Side-chain edits in a minibinder against a DUF4279 protein

The target is the DUF4279 domain-containing protein of Paraburkholderia graminis.

Target sequence: MDSHQLAHASFSVSGDDVSPTFWTEYFGVVPDVAHRKGDAIVDRDGQPRGIARRTGVWGVRSKSVVKSDLLEPHLRYLVEHLRLPRADLPELLRRGNVRMRFFCYWDNEAGNRVPDVPDDIRSMMEAMGGIVEVDEYR

Starting binder, the first template: MYRGRYRDKEIYQELLFNPFTPEALMEILVALSNVSDPEIAELARLAIRAKVNGDPEYIKYLELIYDRAEALFFTLR

Co-folded model of the target and the binder:
């Protein structure tokens, strides 16, 4: 079982028409999660759970690659890994009704930690039509 | 646990992004029973009981949990 990290992040694109094949080819990386709307949910043993995905998703995580309790190393990794920014990404998001985000986990048990999202990364994501969400835990 | 609310979306992410063995899914259900969203917490408790008792309604509780967790995790502002 992995040790608990105080910070980590993930990148995702999601929407009703998100294609795992398209986004894998677009980014040129293997995703940590990828499914279409309507795909059956299957556990690790391959048994169906009797339910279907309600949205398409393509995403990558930093948690298993970056070891840091700060957000910046996690976000810098994801930006480099995905080769962001990309000039055509805003149009792809609009045409496909695709939601794009960095999801940032931030553990702040002691109440004395400030999430360190770099200003340039936040601005880059917003310029492309994405968001940076920080989910702070106290 | 006492701090369940502080980890809600991380728990939803683990549920939505990871394939599970039955043992790992049980661990996630226990974590879900402590999230701040009362509907998910109640559904998780029902799912745990159904799994332990071999109740076929287990799958229905899982479906409801996945639907709501997906909505809560992917909602944009």

All structures and outcomes here are computed predictions, and none is measured.

The first candidate changes F to G at position 73, in helix 4, and L to G at position 76, in the following loop. The template has no reliable placement on the target, so its contacts are unknown. With both glycines in place, the binder is predicted to underperform the template. It too lacks a clear placement, leaving the result unexplained.

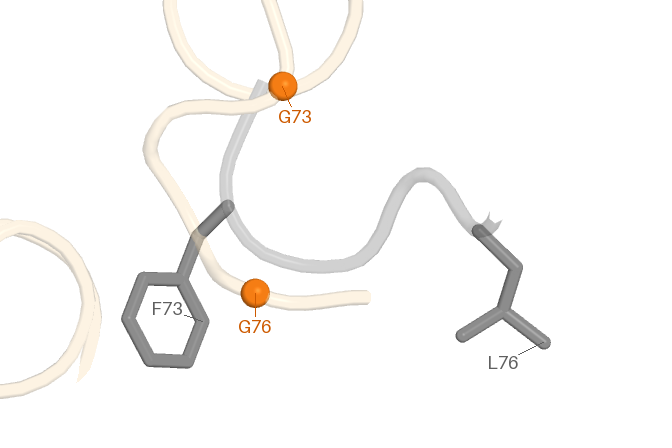
F to G at position 73 and L to G at position 76, old binder overlaid on the new pose, with old residues gray, new ones orange and no target residue (otherwise blue) in range. The close-ups each come from a single predicted structure, whose polar contacts are dashed; some don't hold up in repeat predictions, and the text doesn't count them.

The next candidate changes L to E at position 16 (helix 1) and D to E at position 67 (helix 4), again without known contacts. When these edits are modeled, the complex is destabilized. No dependable structure shows why.

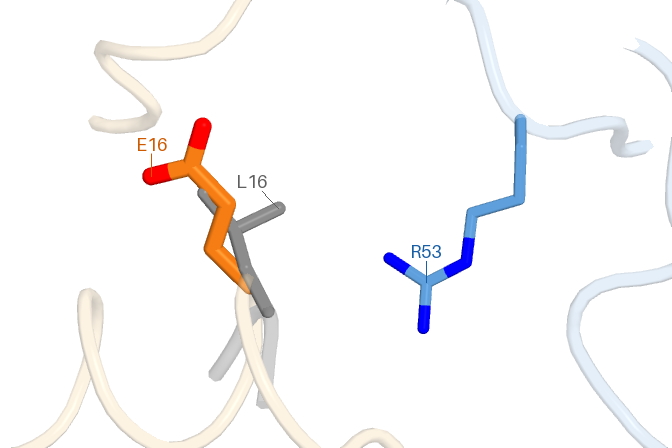
L to E at position 16, with target R53.

Y to P at position 66 and F to E at position 74 replace two helix 4 aromatics whose partners are undefined. Swapped into the template, they impair predicted binding. The placement stays uncertain, although proline commonly disrupts helices and may contribute.

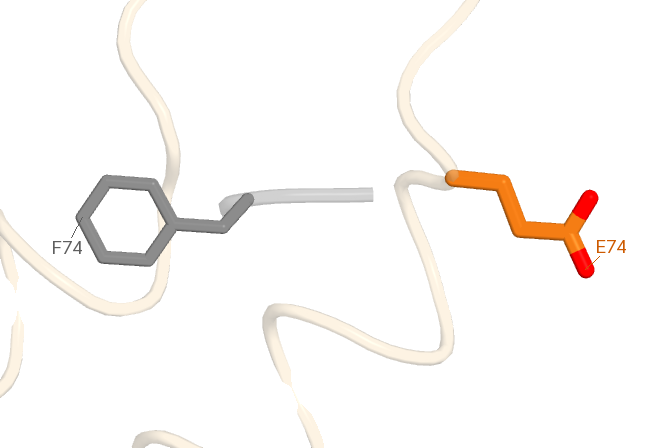
F to E at position 74, old binder overlaid on the new pose, with no target residue near enough to draw.

The same unplaced template receives L to E at position 25 (helix 2), F to Y at position 74 and T to G at position 75 (the terminal loop). If these edits go ahead, the template is expected to be far outperformed. The binder now has a defined placement: E25 forms a salt bridge with target R49, Y74 rests on target V57 and makes a backbone hydrogen bond to target R99, and G75 grazes that arginine. No edit can be credited alone. This candidate becomes the template.

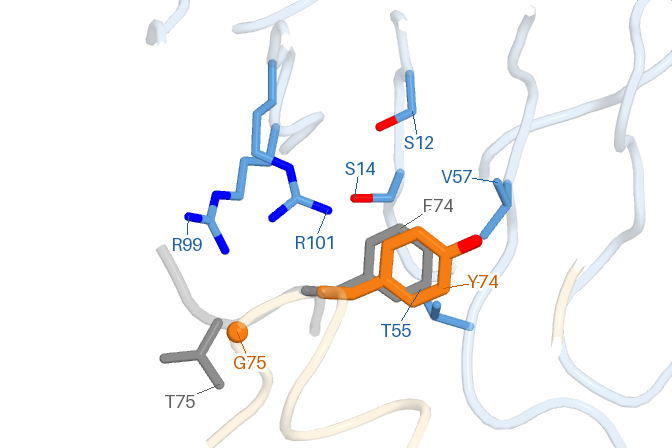
F to Y at position 74 and T to G at position 75, with target S14, V57 and R99.

F to E at position 73 removes a ring lying against target F103, at a position with a backbone hydrogen bond to target R101. What this edit does to predicted binding is reduce it. The hydrogen bond survives, but the F103 contact disappears and the binder shifts, its R7 leaving target H4 and Y105. Glutamate is probably a poor partner for the nonpolar ring.

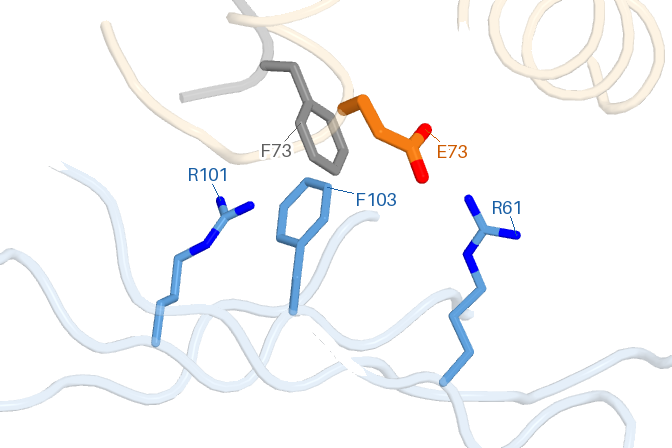
F to E at position 73, with target R61, R101 and F103.

Another candidate combines D to Q at position 67, which touches target R54, with F to W at position 73, beside target F103. The predicted outcome for binding is a steep decline, with no reliable placement. Tryptophan may be too bulky, but the two effects cannot be separated.

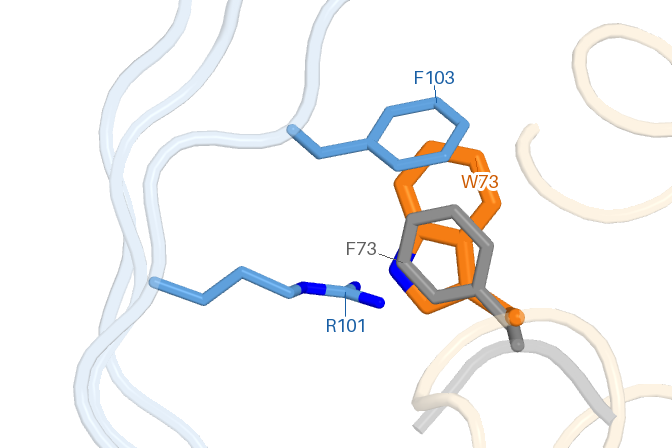
F to W at position 73, with target R101 and F103.

Next come G to V at position 4 and P to D at position 19, both in loops, and E to Y at position 70 in helix 4. G4 brushes target Y137 and R138, P19 lies against target D43 and R44, and E70 touches target R53 and R54, hydrogen bonding to the latter's backbone. With these edits in place, the binder is predicted to fall far short of the template. Its placement becomes uncertain. Repulsion between binder D19 and target D43 is one possible cause.

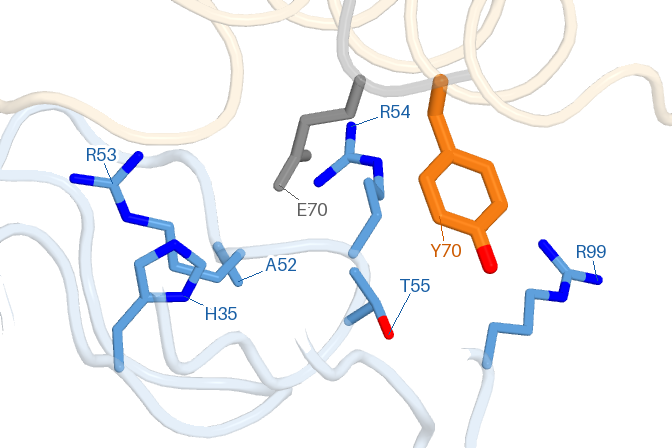
E to Y at position 70, with target H35, R53, R54 and T55.

R to W at position 7 replaces a loop residue touching target H4 and Y105, while E to Q at position 70 removes a charge beside target R53 and R54. When the pair is modeled, the complex is essentially unaffected, and the template stays. W7 lies against target Y105 and Y137, and Q70 hydrogen bonds to the target backbone at A52 and R54. Neither original charge seems essential, though opposing effects could cancel.

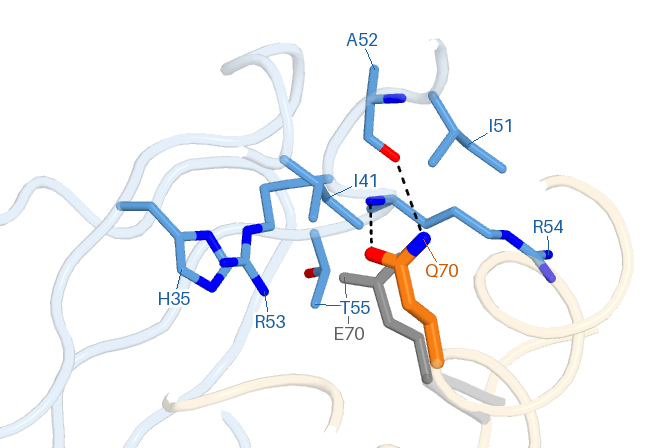
E to Q at position 70, with target A52, R53 and R54.

E to N at position 63 shortens a helix 4 side chain resting on target I51. Swapped into the template, it impairs predicted binding. N63 still reaches I51, but binder I59 no longer does, so poorer coverage of this hydrophobic residue may be responsible.

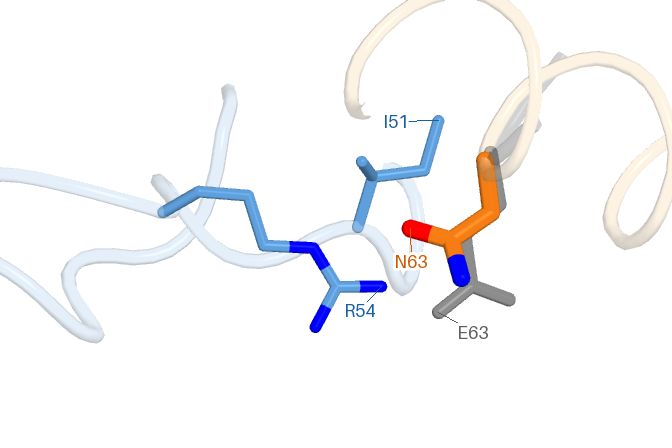
E to N at position 63, with target I51 and R54.

The next candidate changes Y to R at position 66, F to Y at position 73 and R to V at position 77. Y66 covers target I41 and I51, F73 meets target F103, and the terminal R77 has no consistent partner. If these edits go ahead, the template is expected to be much the better binder. The candidate cannot be placed reliably. A charge against two isoleucines is a plausible cause, though not tested alone.

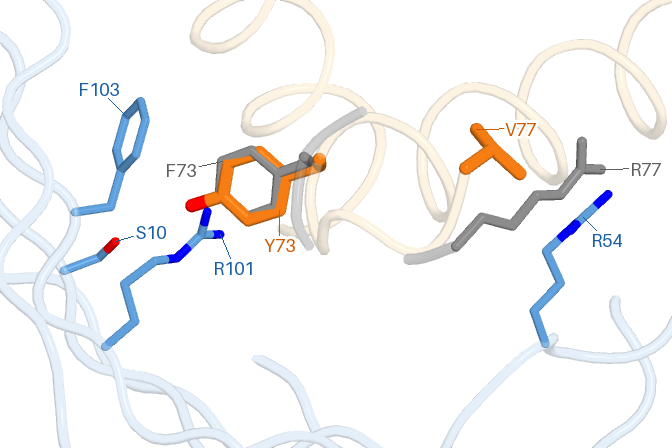
F to Y at position 73 and R to V at position 77, with target S10, R54, R101 and F103.

Three acidic residues change together: E to M at position 10, E to D at position 14 and E to D at position 25. In helix 1, E10 contacts target H8 and Y105 and pairs with target K63, while E14 pairs with target R61 and K63. E25 bridges to target R49. What these edits do to predicted binding is reduce it sharply. No clear placement remains, perhaps because methionine cannot form salt bridges and aspartate has less reach than glutamate.

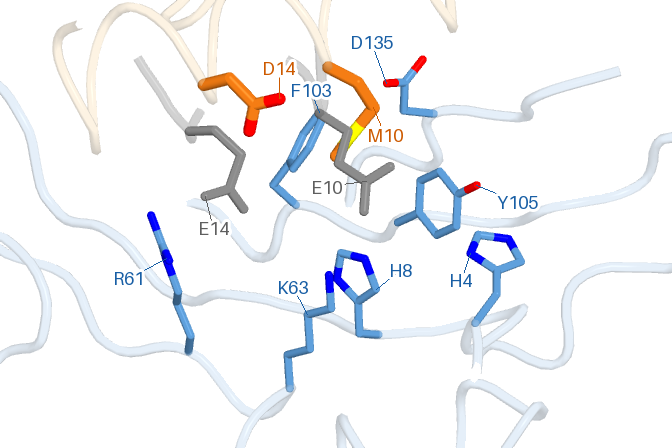
E to M at position 10 and E to D at position 14, with target H8, R61, K63 and Y105.

K to Q at position 9 neutralizes a helix 1 residue that lies along target F103 and D135 and forms a salt bridge with target E133. The predicted outcome for binding is a large decline. Q9 keeps the packing but loses the bridge. Because this edit comes alone, it points to the positive charge as important, though some contacts elsewhere also change.

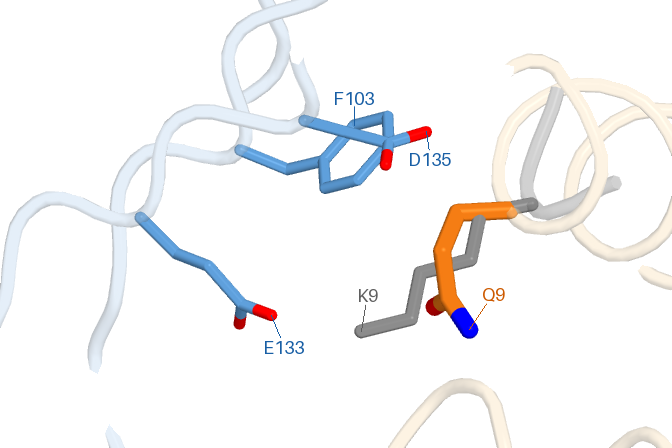
K to Q at position 9, with target F103, E133 and D135.

L to F at position 16 accompanies Y to F at position 74. L16 makes a backbone hydrogen bond to target R53, and Y74 engages target V57 and R99. With both in place, the binder is predicted to underperform the template by a wide margin. F74 keeps those contacts and adds target S14 and T55, whereas F16 loses the hydrogen bond and only skims target V33 and R53. Binder Q13 also loses its bond to target R61. This suggests a disturbed helix 1, although the missing tyrosine hydroxyl may matter too.

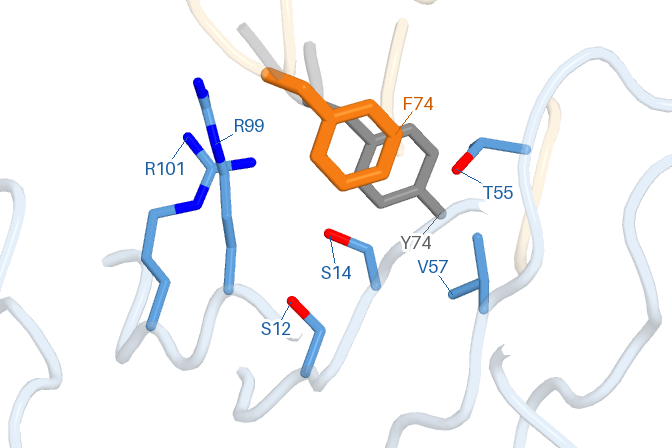
Y to F at position 74, with target S14, T55, V57 and R99.

Another candidate changes K to L at position 9, P to T at position 19 and F to M at position 20. K9 pairs with target E133, P19 touches target D43 and R44, and F20 bonds to R44 backbone to backbone. When these edits are modeled, the complex is strongly destabilized and has no dependable arrangement. Losing the lysine's charge could suffice, as the glutamine variant suggests, but the loop edits may contribute.

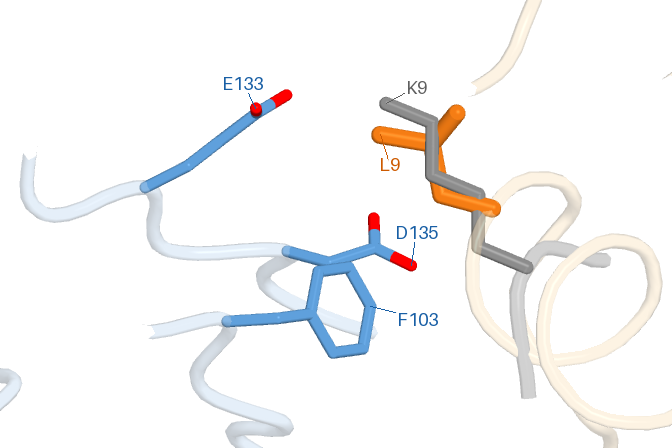
K to L at position 9, with target F103, E133 and D135.

A to E at position 24 places an acid at a helix 2 site with no lasting target contact. Swapped into the template, it boosts predicted binding. E24 forms a salt bridge with target R44, which the neighboring binder loop already holds. The longer, charged side chain probably reinforces that grip. This candidate becomes the template.

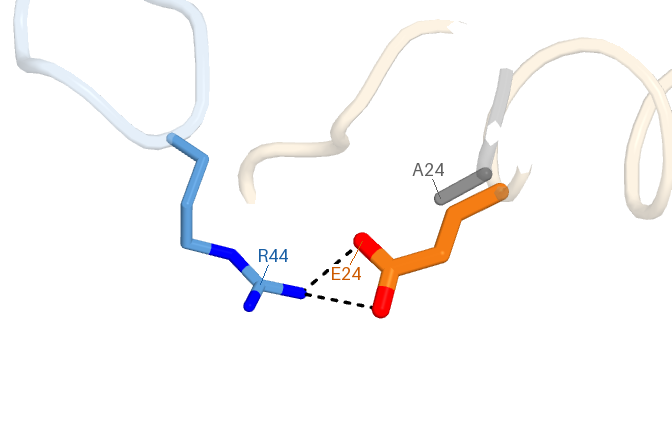
A to E at position 24, with target R44.

E to Y at position 63 replaces a residue that touches target I51 and, in this template, pairs with target R54. If the edit goes ahead, the template is expected to be roughly matched, so E63 stays. Y63 retains I51 without the salt bridge. Taken with the asparagine result, this suggests that side-chain size matters more here than charge.

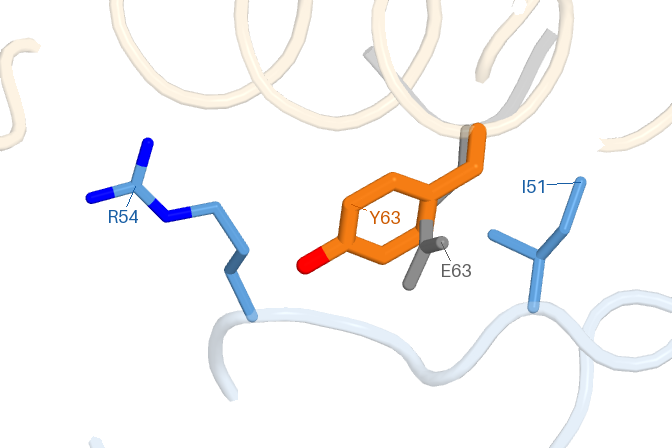
E to Y at position 63, with target I51 and R54.

R to L at position 5 alters a loop residue with backbone hydrogen bonds to target H4 and Y105 and a salt bridge to target E109. What it does to predicted binding is essentially nothing, and the template is kept. L5 finds no regular partner, but binder Y6 gains target Y137 and R138, and binder R7 gains target H4. The loop may compensate by rearranging.

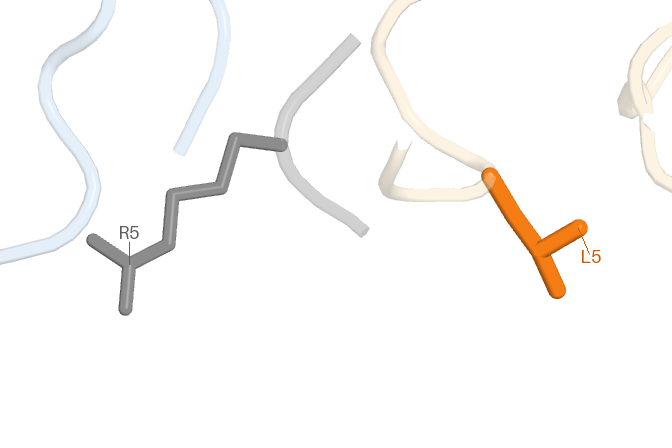
R to L at position 5, old binder overlaid on the new pose, with no target residue near enough to draw.

F to Y at position 17, in helix 1, is paired with E to Y at position 70. F17 lies against target V33 and R61, and E70 hydrogen bonds to the target backbone at R54 and T55. The predicted outcome for binding is an improvement, and both edits are kept. Y17 has the same partners, while Y70 hydrogen bonds to target H35 and R53 and lies along target R53, R54 and T55. These contacts suggest Y70 as the cause, without isolating it. They also suggest that the earlier decline with Y70 arose from its companion edits or the different template.

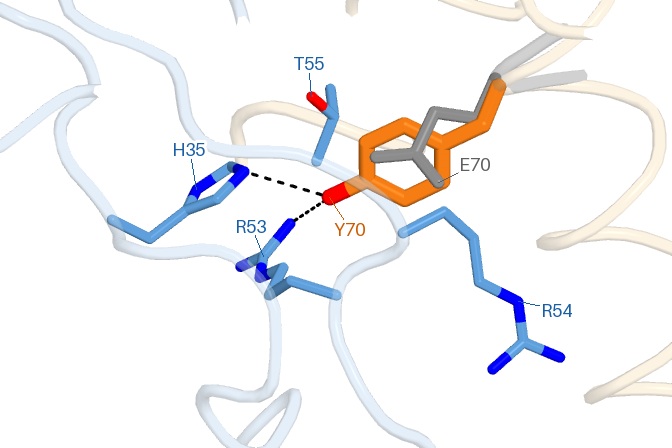
E to Y at position 70, with target H35, R53, R54 and T55.

This last candidate is the best overall and is predicted to bind far better than the start. Its edited residues are Y17, E24, E25, Y70, Y74 and G75.

Final sequence: MYRGRYRDKEIYQELLYNPFTPEEEMEILVALSNVSDPEIAELARLAIRAKVNGDPEYIKYLELIYDRAYALFYGLR

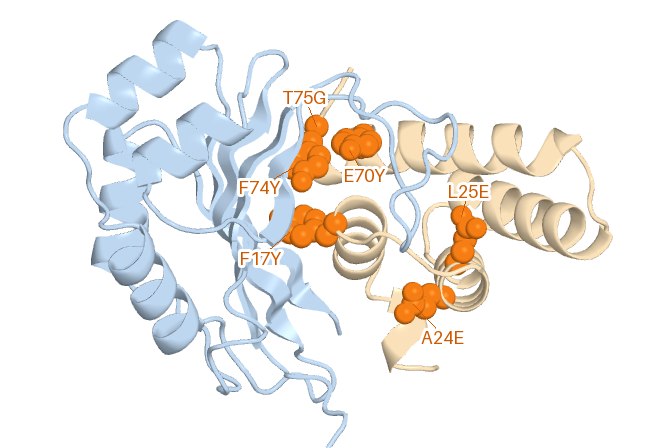
The final complex, with the target pale blue, the binder pale orange and side chains that differ from the start as orange spheres.

Against this target, the predictions favor long side chains of complementary charge: E10 and E14 facing target K63 and R61, E24 and E25 facing target R44 and R49, and K9 facing target E133. Single edits support K9 and E24 most directly. They also favor aromatics along helix 4, with Y66 on target I41 and I51, Y70 beside target H35 and R53, F73 on target F103, and Y74 on target V57. Binder positions 5 and 7 appear more tolerant, and position 63 accepts glutamate or tyrosine.

The predictions disfavor neutralizing K9, an acid at position 73 and asparagine at position 63. On the weaker evidence of combined edits, they also disfavor shortening the bridging glutamates, enlarging F73, or replacing L16, P19, F20 or Y66.